# Fitting a helical minibinder to a DUF4325 domain

How do you hold on to a surface made largely of loops, where arginines sit among tyrosines and small polar residues? Charges need partners, aromatic rings offer a place to pack, and any polar group we bury gives up water and needs something in return.

Our target is a bacterial DUF4325 domain-containing protein: MKIINIRENFSRYPAGRYRADGPYNGEKFREELLVPALSEAIDKGEKVKVELDGVRGYNSSFLEEAFGGLVRSGKFASTRDLSERFEFVSTDKSLIEEIRGYMEEATPAVAQ

We start from this 68-residue minibinder, built on two helices: SKEELKREIRRLLRDIQEDFPFFMELIEEALEDDDDDDEEIEDIEEMSEILVNEYLRIMRLMEELRRQ

Predicted starting complex, target first:
């Protein structure tokens, strides 16, 4: 199982949507951490574990671009229930619900 | 386009609204504890840089908007 710990592997306060917004933005997290981890996990029939605790806080632009942008990118449009390919670990259950909400609300590109 | 610039500026304003309270919290915690550690100082510095970048980005977009 691929594990991404955001505090250890990325930032103590992820913020911003695009690379122009700062160094630890949602576009960077999506493209450099989520996409490679998810690609490998899908090939192996596994989930990606995302450990959310230990971070000072999460900016909503960051979360929506990282996870909603993942769905919008269409890179995984052939994968059913993409949101369920993640195991989110946090004591803050509303944070997990927010992240899953962004993925559910996003519209993927059509695969085929 | 002019509408895309306005949307981006409004997004950055919302980002400041979300980020600024964390910065205030960090400052208040530091004021209540006379023995700040290095991690707390680093967090304050990082949040300050985030807010500065958001402000500077808005100013650049406002300049671009005026040119259109």
């Amino acid at each position: 199982m691929k594990i991404i710990n955001i505090r250890e592997n990325f930032s103590r306060y992820p913020a911003g949507r695009y690379r122009a917004d700062g160094p630890y933005n949602g576009e960077k997290f999506r493209e450099e951490l989520l996409v490679p981890a998810l690609s490998e996990a899908i090939d192996k029939g596994e989930k990606v574990k995302v450990e959310l605790d230990g971070v000072r806080g999460y900016n909503s632009s960051f979360l929506e671009e990282a996870f909603g942008g993942l769905v919008r990118s269409g890179k995984f449009a052939s994968t059913r229930d993409l949101s369920e390919r993640f195991e989110f670990v946090s004591t803050d259950k509303s944070l997990i619900e927010e992240i899953r909400g962004y993925m559910e609300e996003a519209t993927p590109a059509v695969a085929q | 386009s002019k509408e895309e610039l306005k949307r981006e500026i409004r997004r950055l304003l919302r980002d400041i609204q979300e980020d600024f309270p964390f910065f205030m919290e960090l400052i208040e915690e530091a004021l209540e504890d006379d023995d700040d550690d290095d991690e707390e100082i680093e967090d304050i510095e990082e949040m300050s840089e985030i807010l500065v970048n958001e402000y500077l980005r808005i100013m650049r977009l406002m300049e671009e908007l005026r040119r259109q």

Every structure and binding effect here is predicted by computer, and none is measured in a laboratory. Each candidate mutates the working design, our best binder so far, and is compared with it.

## The face of helix 1

We begin with R11Q and M47I, which our model estimates diminish binding. Binder R11 lies against target R17 and Y18 and forms a salt bridge with target D21, while binder M47 packs on target Y13. Glutamine cannot form that bridge, and isoleucine has less reach. With no reliable pose for the candidate, we cannot tell which matters.

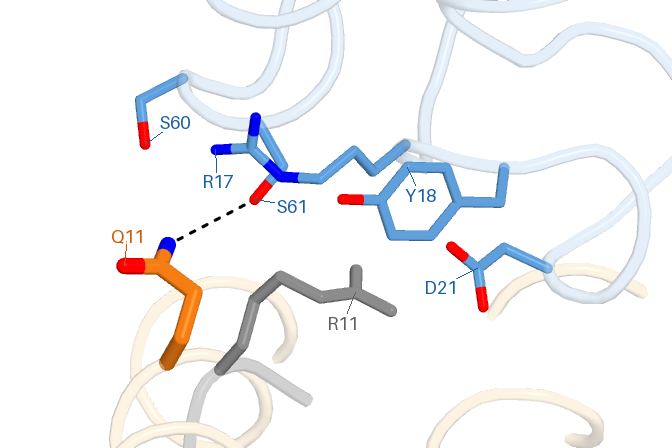
R11Q near target R17, Y18 and D21, with the old side chain gray, the new one orange and target residues blue. In every panel, a dashed line is a polar contact in that particular model; the discussion ignores those that don't recur across predictions.

For E8K with D15H, the predicted change in binding is a decrease. Lysine could relieve the repulsion between binder E8 and target D21, but histidine replaces an aspartate that hydrogen-bonds to target S61. The placement is uncertain, so any such trade is only an inference.

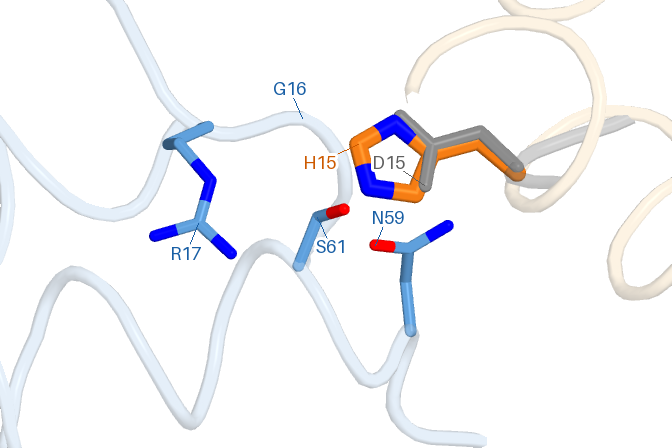
D15H, laid onto the earlier pose, near target R17, N59 and S61.

Once F22M and I50E are introduced, the binder is expected to be weaker. Both original residues touch target Y13, and I50 also meets target A15. Losing a ring and putting a charge into that nonpolar contact could both be costly, though the model cannot position this candidate with confidence.

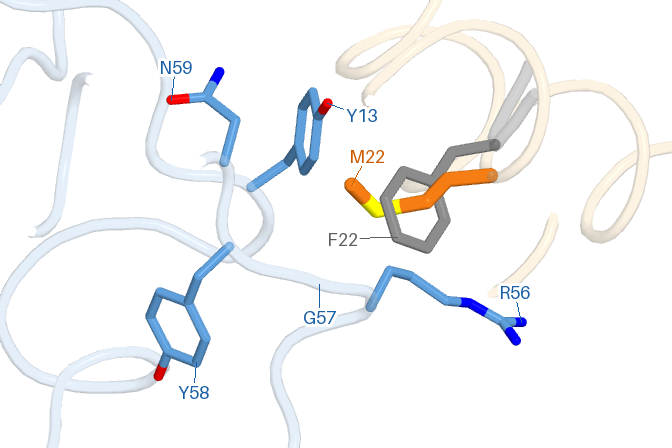
F22M near target Y13, G57 and N59.

## Around target Y13

E46I gives a predicted gain in affinity. The glutamate, on helix 2, has no lasting contact, whereas isoleucine packs on target Y13, plausibly a good hydrocarbon partner for the ring. The pose also shifts: binder E8 gains a hydrogen bond to target Y18, while binder R11 loses its bridge to target D21 and approaches target R72. We carry E46I forward.

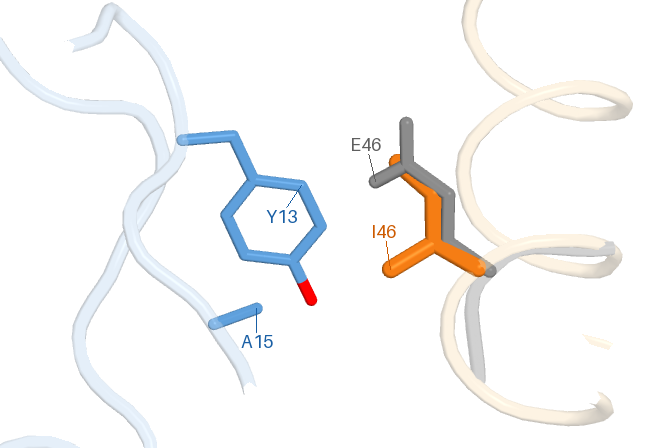
E46I near target Y13 and A15, with the old binder laid onto the new pose.

Relative to this working design, D15E with D43E is likely to be very detrimental to binding. Binder D15 now pairs with target R17, and binder D43 with target R12 and R56. The charges survive, yet no dependable pose does, suggesting that an extra methylene is unwelcome at one or both sites.

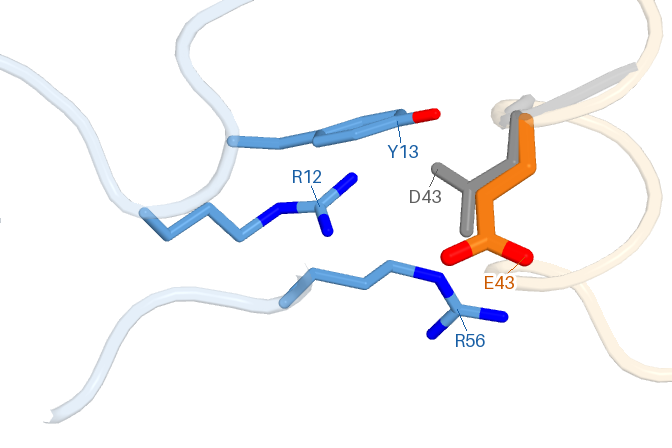
D43E, laid onto the earlier pose, near target R12, Y13 and R56.

Our model estimates that E18D, M47E and I50V together boost binding. Position 47 goes from resting on target N59 to hydrogen-bonding with both N59 and Y13. Binder D18 still touches target S60 but loses its hydrogen bond, and V50 preserves the packing on target A15 and G16. The new bonds at 47 are a tempting explanation, but nothing isolates them. All three mutations stay.

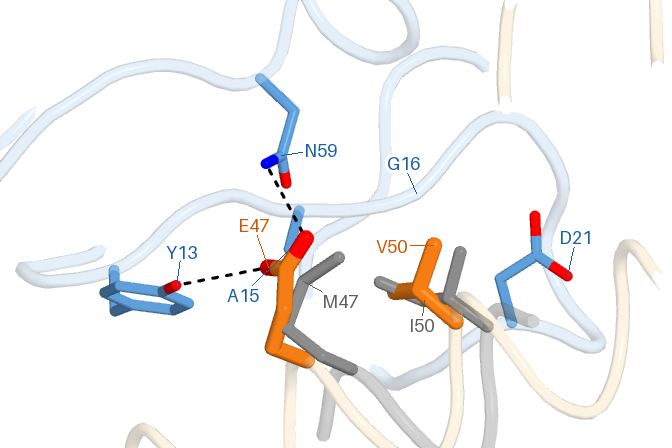
I50V and M47E near target Y13, A15, G16 and N59.

## The target's arginines and D21

For R11L, E39L and I46E, the computed change in binding is a large decrease. These remove a hydrogen bond to target Y18, a salt bridge to target R12 and the isoleucine on target Y13, and no convincing pose emerges. Reversing the helpful mutation at 46 probably contributes.

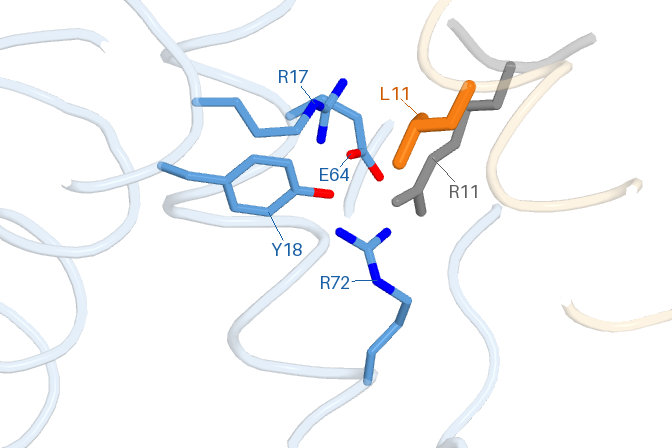
R11L near target R17, Y18 and R72.

With D15E, L26Y and E29V in place, we expect a much weaker binder. In the working design, L26 packs on target R56 and E29 pairs with its charge. Tyrosine adds bulk there, valine cannot form the bridge, and D15E again lengthens the partner of target R17. Without a trustworthy pose, each remains a suspect.

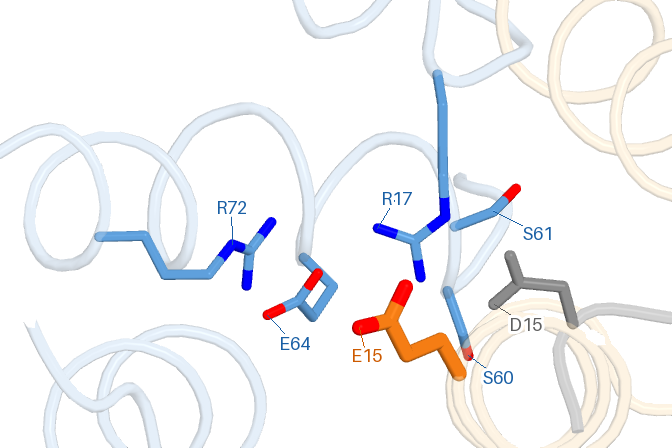
D15E, laid onto the earlier pose, near target R17, S60 and S61.

The combination of R11L, F22M and R57L brings a large predicted loss of affinity. Binder R57 packs on target Y18 and pairs with target D21, so leucine there forfeits a salt bridge. The ring of binder F22, against target Y13 and G57, goes too. The model finds no firm placement to show us which loss dominates.

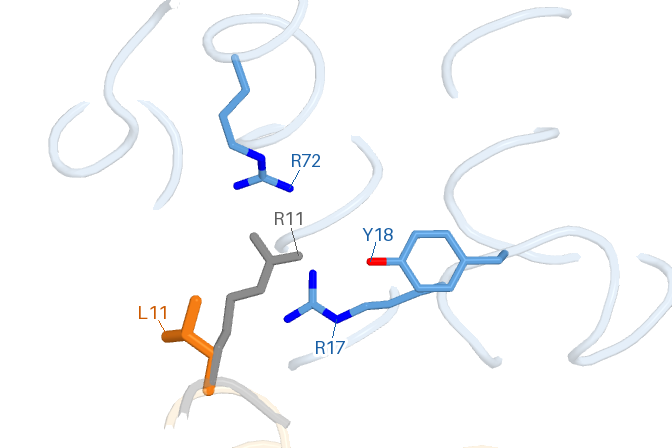
R11L, laid onto the earlier pose, near target R17, Y18 and R72.

E39D with E40L is likely to benefit binding. The shorter acid at 39 keeps both its packing and its bridge to target R12. Position 40, previously without a stable partner, now just grazes target R56, and binder F22 gains contact with target N59. These modest changes do not clearly explain the gain. The pair joins the working design.

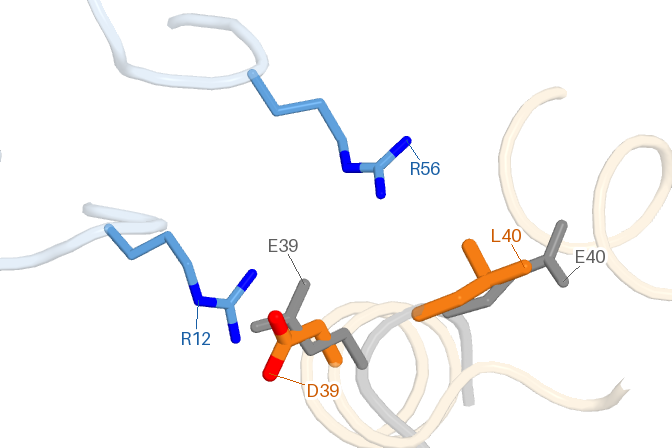
E39D and E40L near target R12 and R56.

Our model estimates that L40Y, E49V and N53K sharply diminish binding. Binder E49 and N53 both lie against target D21, and N53 hydrogen-bonds to the backbone of target A20. Lysine might seem a natural partner for D21, but it sacrifices that amide, while tyrosine adds bulk near target R56. The pose is too uncertain to separate these effects.

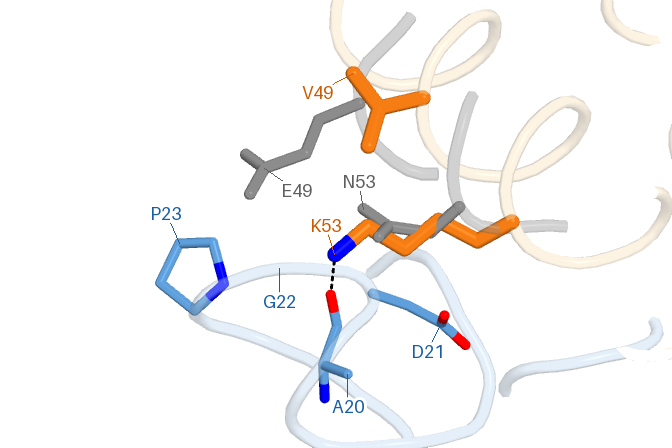
N53K and E49V near target A20, D21 and G22.

## Target R17 and the R12–Y13 loop

For R11E, I46H and E47L, predicted binding decreases. Binder E11 turns repulsion from target R17 into a salt bridge, but sits near the like charge of target E64. Binder H46 trades packing on target Y13 for a bond to its backbone and contacts with target P14, P23 and Y24. Binder L47 touches Y13 but loses the hydrogen bonds to it and target N59. The new contacts apparently fail to repay the old ones.

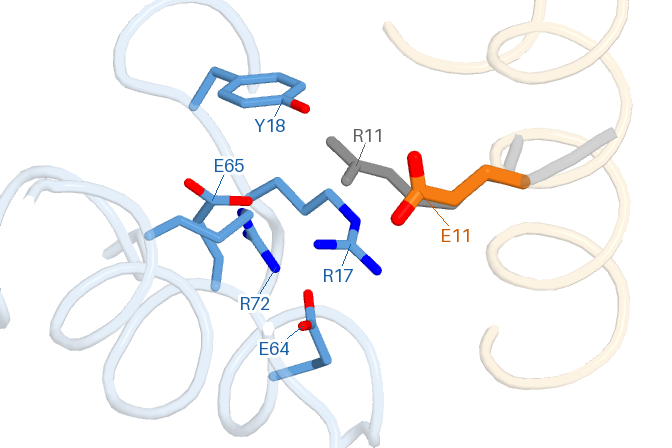
R11E near target R17, Y18 and E64.

Once D18E, D43S and I46L are introduced, the binder is predicted to be far weaker. Binder E18 recovers a hydrogen bond to target S60, and L46 reaches target Y13, P23 and Y24. But S43 only brushes target Y13 and R56, losing the aspartate's bridges to R12 and R56. Binder E42 also loses its bridge to R12. Disruption of this charge network is a plausible cause.

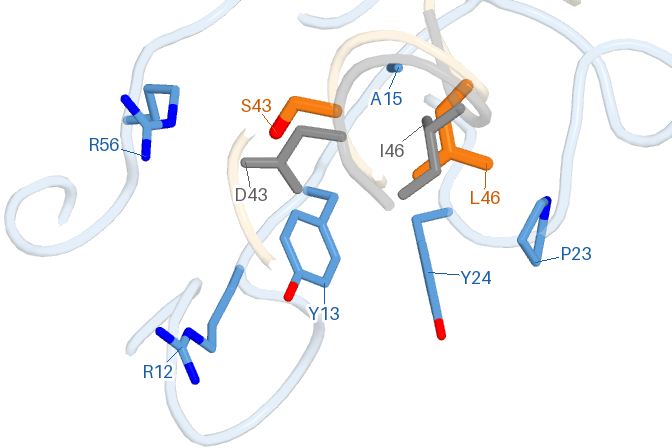
I46L and D43S near target R12, Y13, P23 and R56.

R11E, L40R and E42A give a predicted affinity loss. This time binder E11 finds no lasting partner. Binder R40 brings positive charge beside target R56, which loses its bridge to binder D43, and A42 gives up a bridge to target R12. We may be paying for a poorer charge match to both arginines.

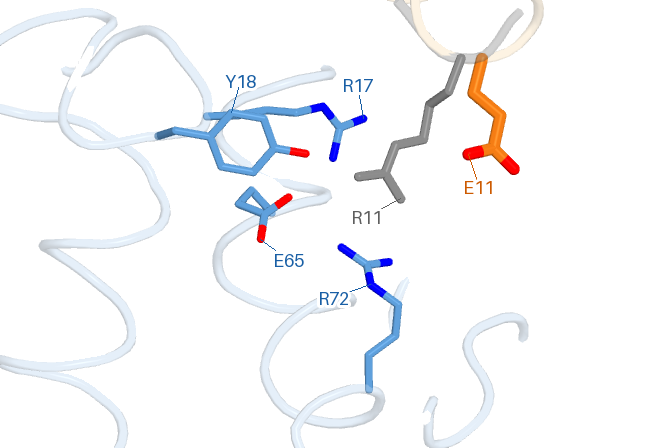
R11E near target R17, Y18 and R72.

L5I, R11M and F20E are likely, relative to the working design, to be beneficial for binding. Methionine loses the hydrogen bond to target Y18 but keeps the packing on target R17, without arginine's repulsion from R17 and R72. A flexible, neutral chain may suit that spot, although candidates with glutamine or leucine there lost ground alongside other mutations. Binder positions 5 and 20 make no persistent contact, so any contribution from them is probably indirect. We keep all three.

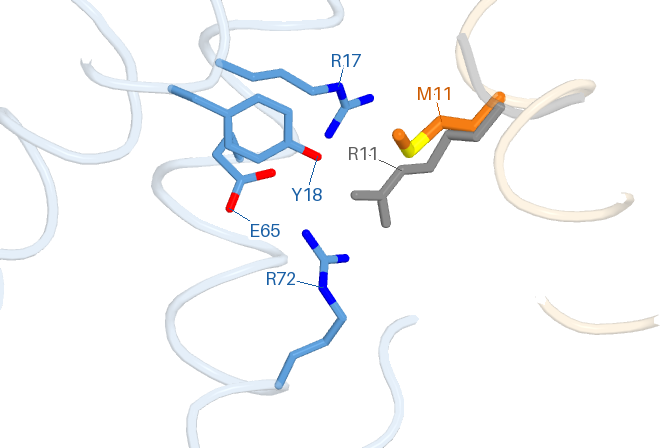
R11M near target R17, Y18 and R72.

## The margins of the interface

Our model estimates that E63I leaves binding essentially unchanged. Neither side chain, near the end of helix 2, engages the target consistently, and the working design stands.

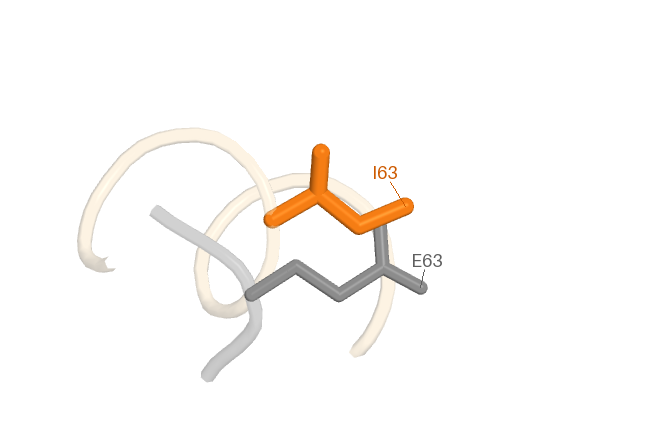
E63I, with no target residue close enough to draw.

For E42L, D43N and N53D, the computed change in binding is a steep decrease. The first two remove acids that pair with target R12. The third puts an acid beside target D21, replacing the amide that bonds to the backbone of target A20. The electrostatics look unfavorable at both sites, though there is no reliable pose to inspect.

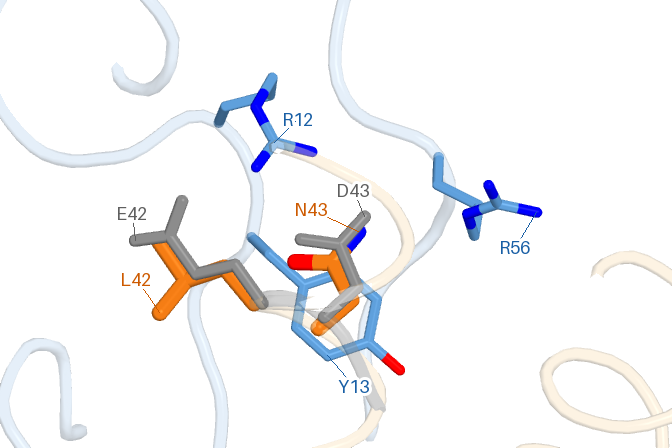
D43N and E42L, laid onto the earlier pose, near target R12, Y13 and R56.

Introduce P21G with E63I, and the binder is expected to be tighter. Neither position holds on to the target, but binder D18 gains a hydrogen bond to the backbone of target S60, and binder E47 one to target N59. Since E63I alone is neutral, the evidence points to P21G, alone or in combination. Removing proline's constraint may let helix 1 settle differently. Both mutations are kept.

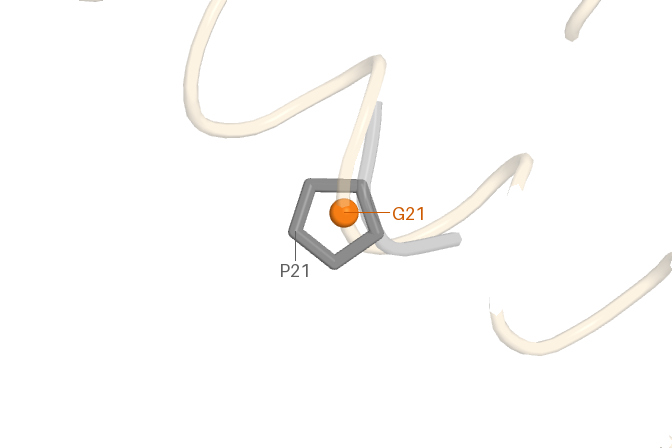
P21G, with no target residue close enough to draw.

K6I, D36E and Y55K leave predicted affinity about level. These sites, in helix 1, the connecting loop and helix 2, have no steady partner before or after. Binder D15 adds packing on target R17 to no evident advantage, and we do not adopt them.

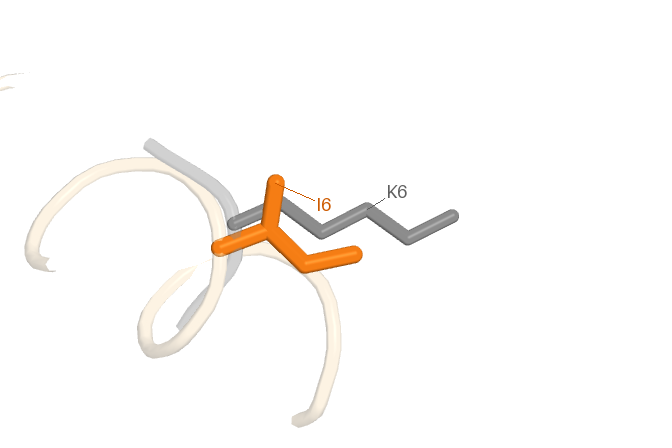
K6I, with no target residue close enough to draw.

## The whole interface

The best design is the one that acquires P21G and E63I. Its interface is modelled with confidence, and its predicted binding is far better than at the start.

Its sequence is: SKEEIKREIRMLLRDIQDDEGFFMELIEEALEDDDDDDDLIEDIEIESEVLVNEYLRIMRLMIELRRQ

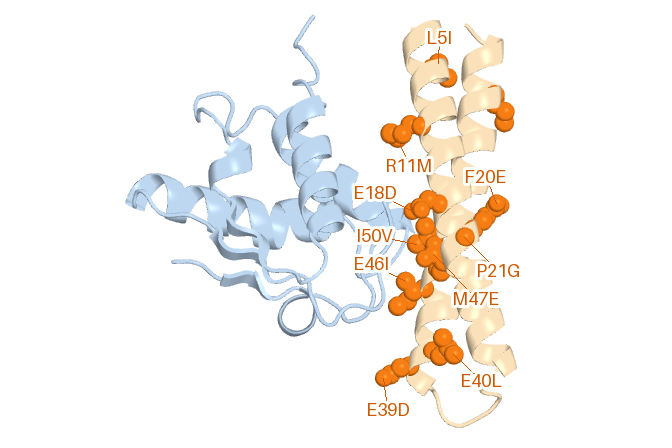
The final complex, with the target pale blue, the binder pale orange and side chains that differ from the start as orange spheres.

So what does this target want? The predictions favor nonpolar packing around target Y13, from binder L26 and especially I46, whose benefit we see in isolation. Beside them, binder F22 covers target G57 to N59, and the small V50 fits against target A15 and G16.

They also favor acids facing the target's arginines: binder D15 for R17, D39 and E42 for R12, E29 for R56, and D43 for both R12 and R56. Binder M11 adds uncharged packing on R17. For hydrogen bonds, binder D18 meets target S60, D19 meets N59, and E47 meets Y13 and N59. The amide of binder N53 bonds to the backbone of target A20, while binder R57 supplies the positive partner for target D21.

As for what to avoid, the evidence comes mostly from combined mutations. It argues against lengthening binder D15, replacing D43, stripping acids from around target R12, placing positive charge beside target R56, and exchanging binder F22 or N53. It also favors keeping proline out of binder position 21, and a nonpolar side chain at 46.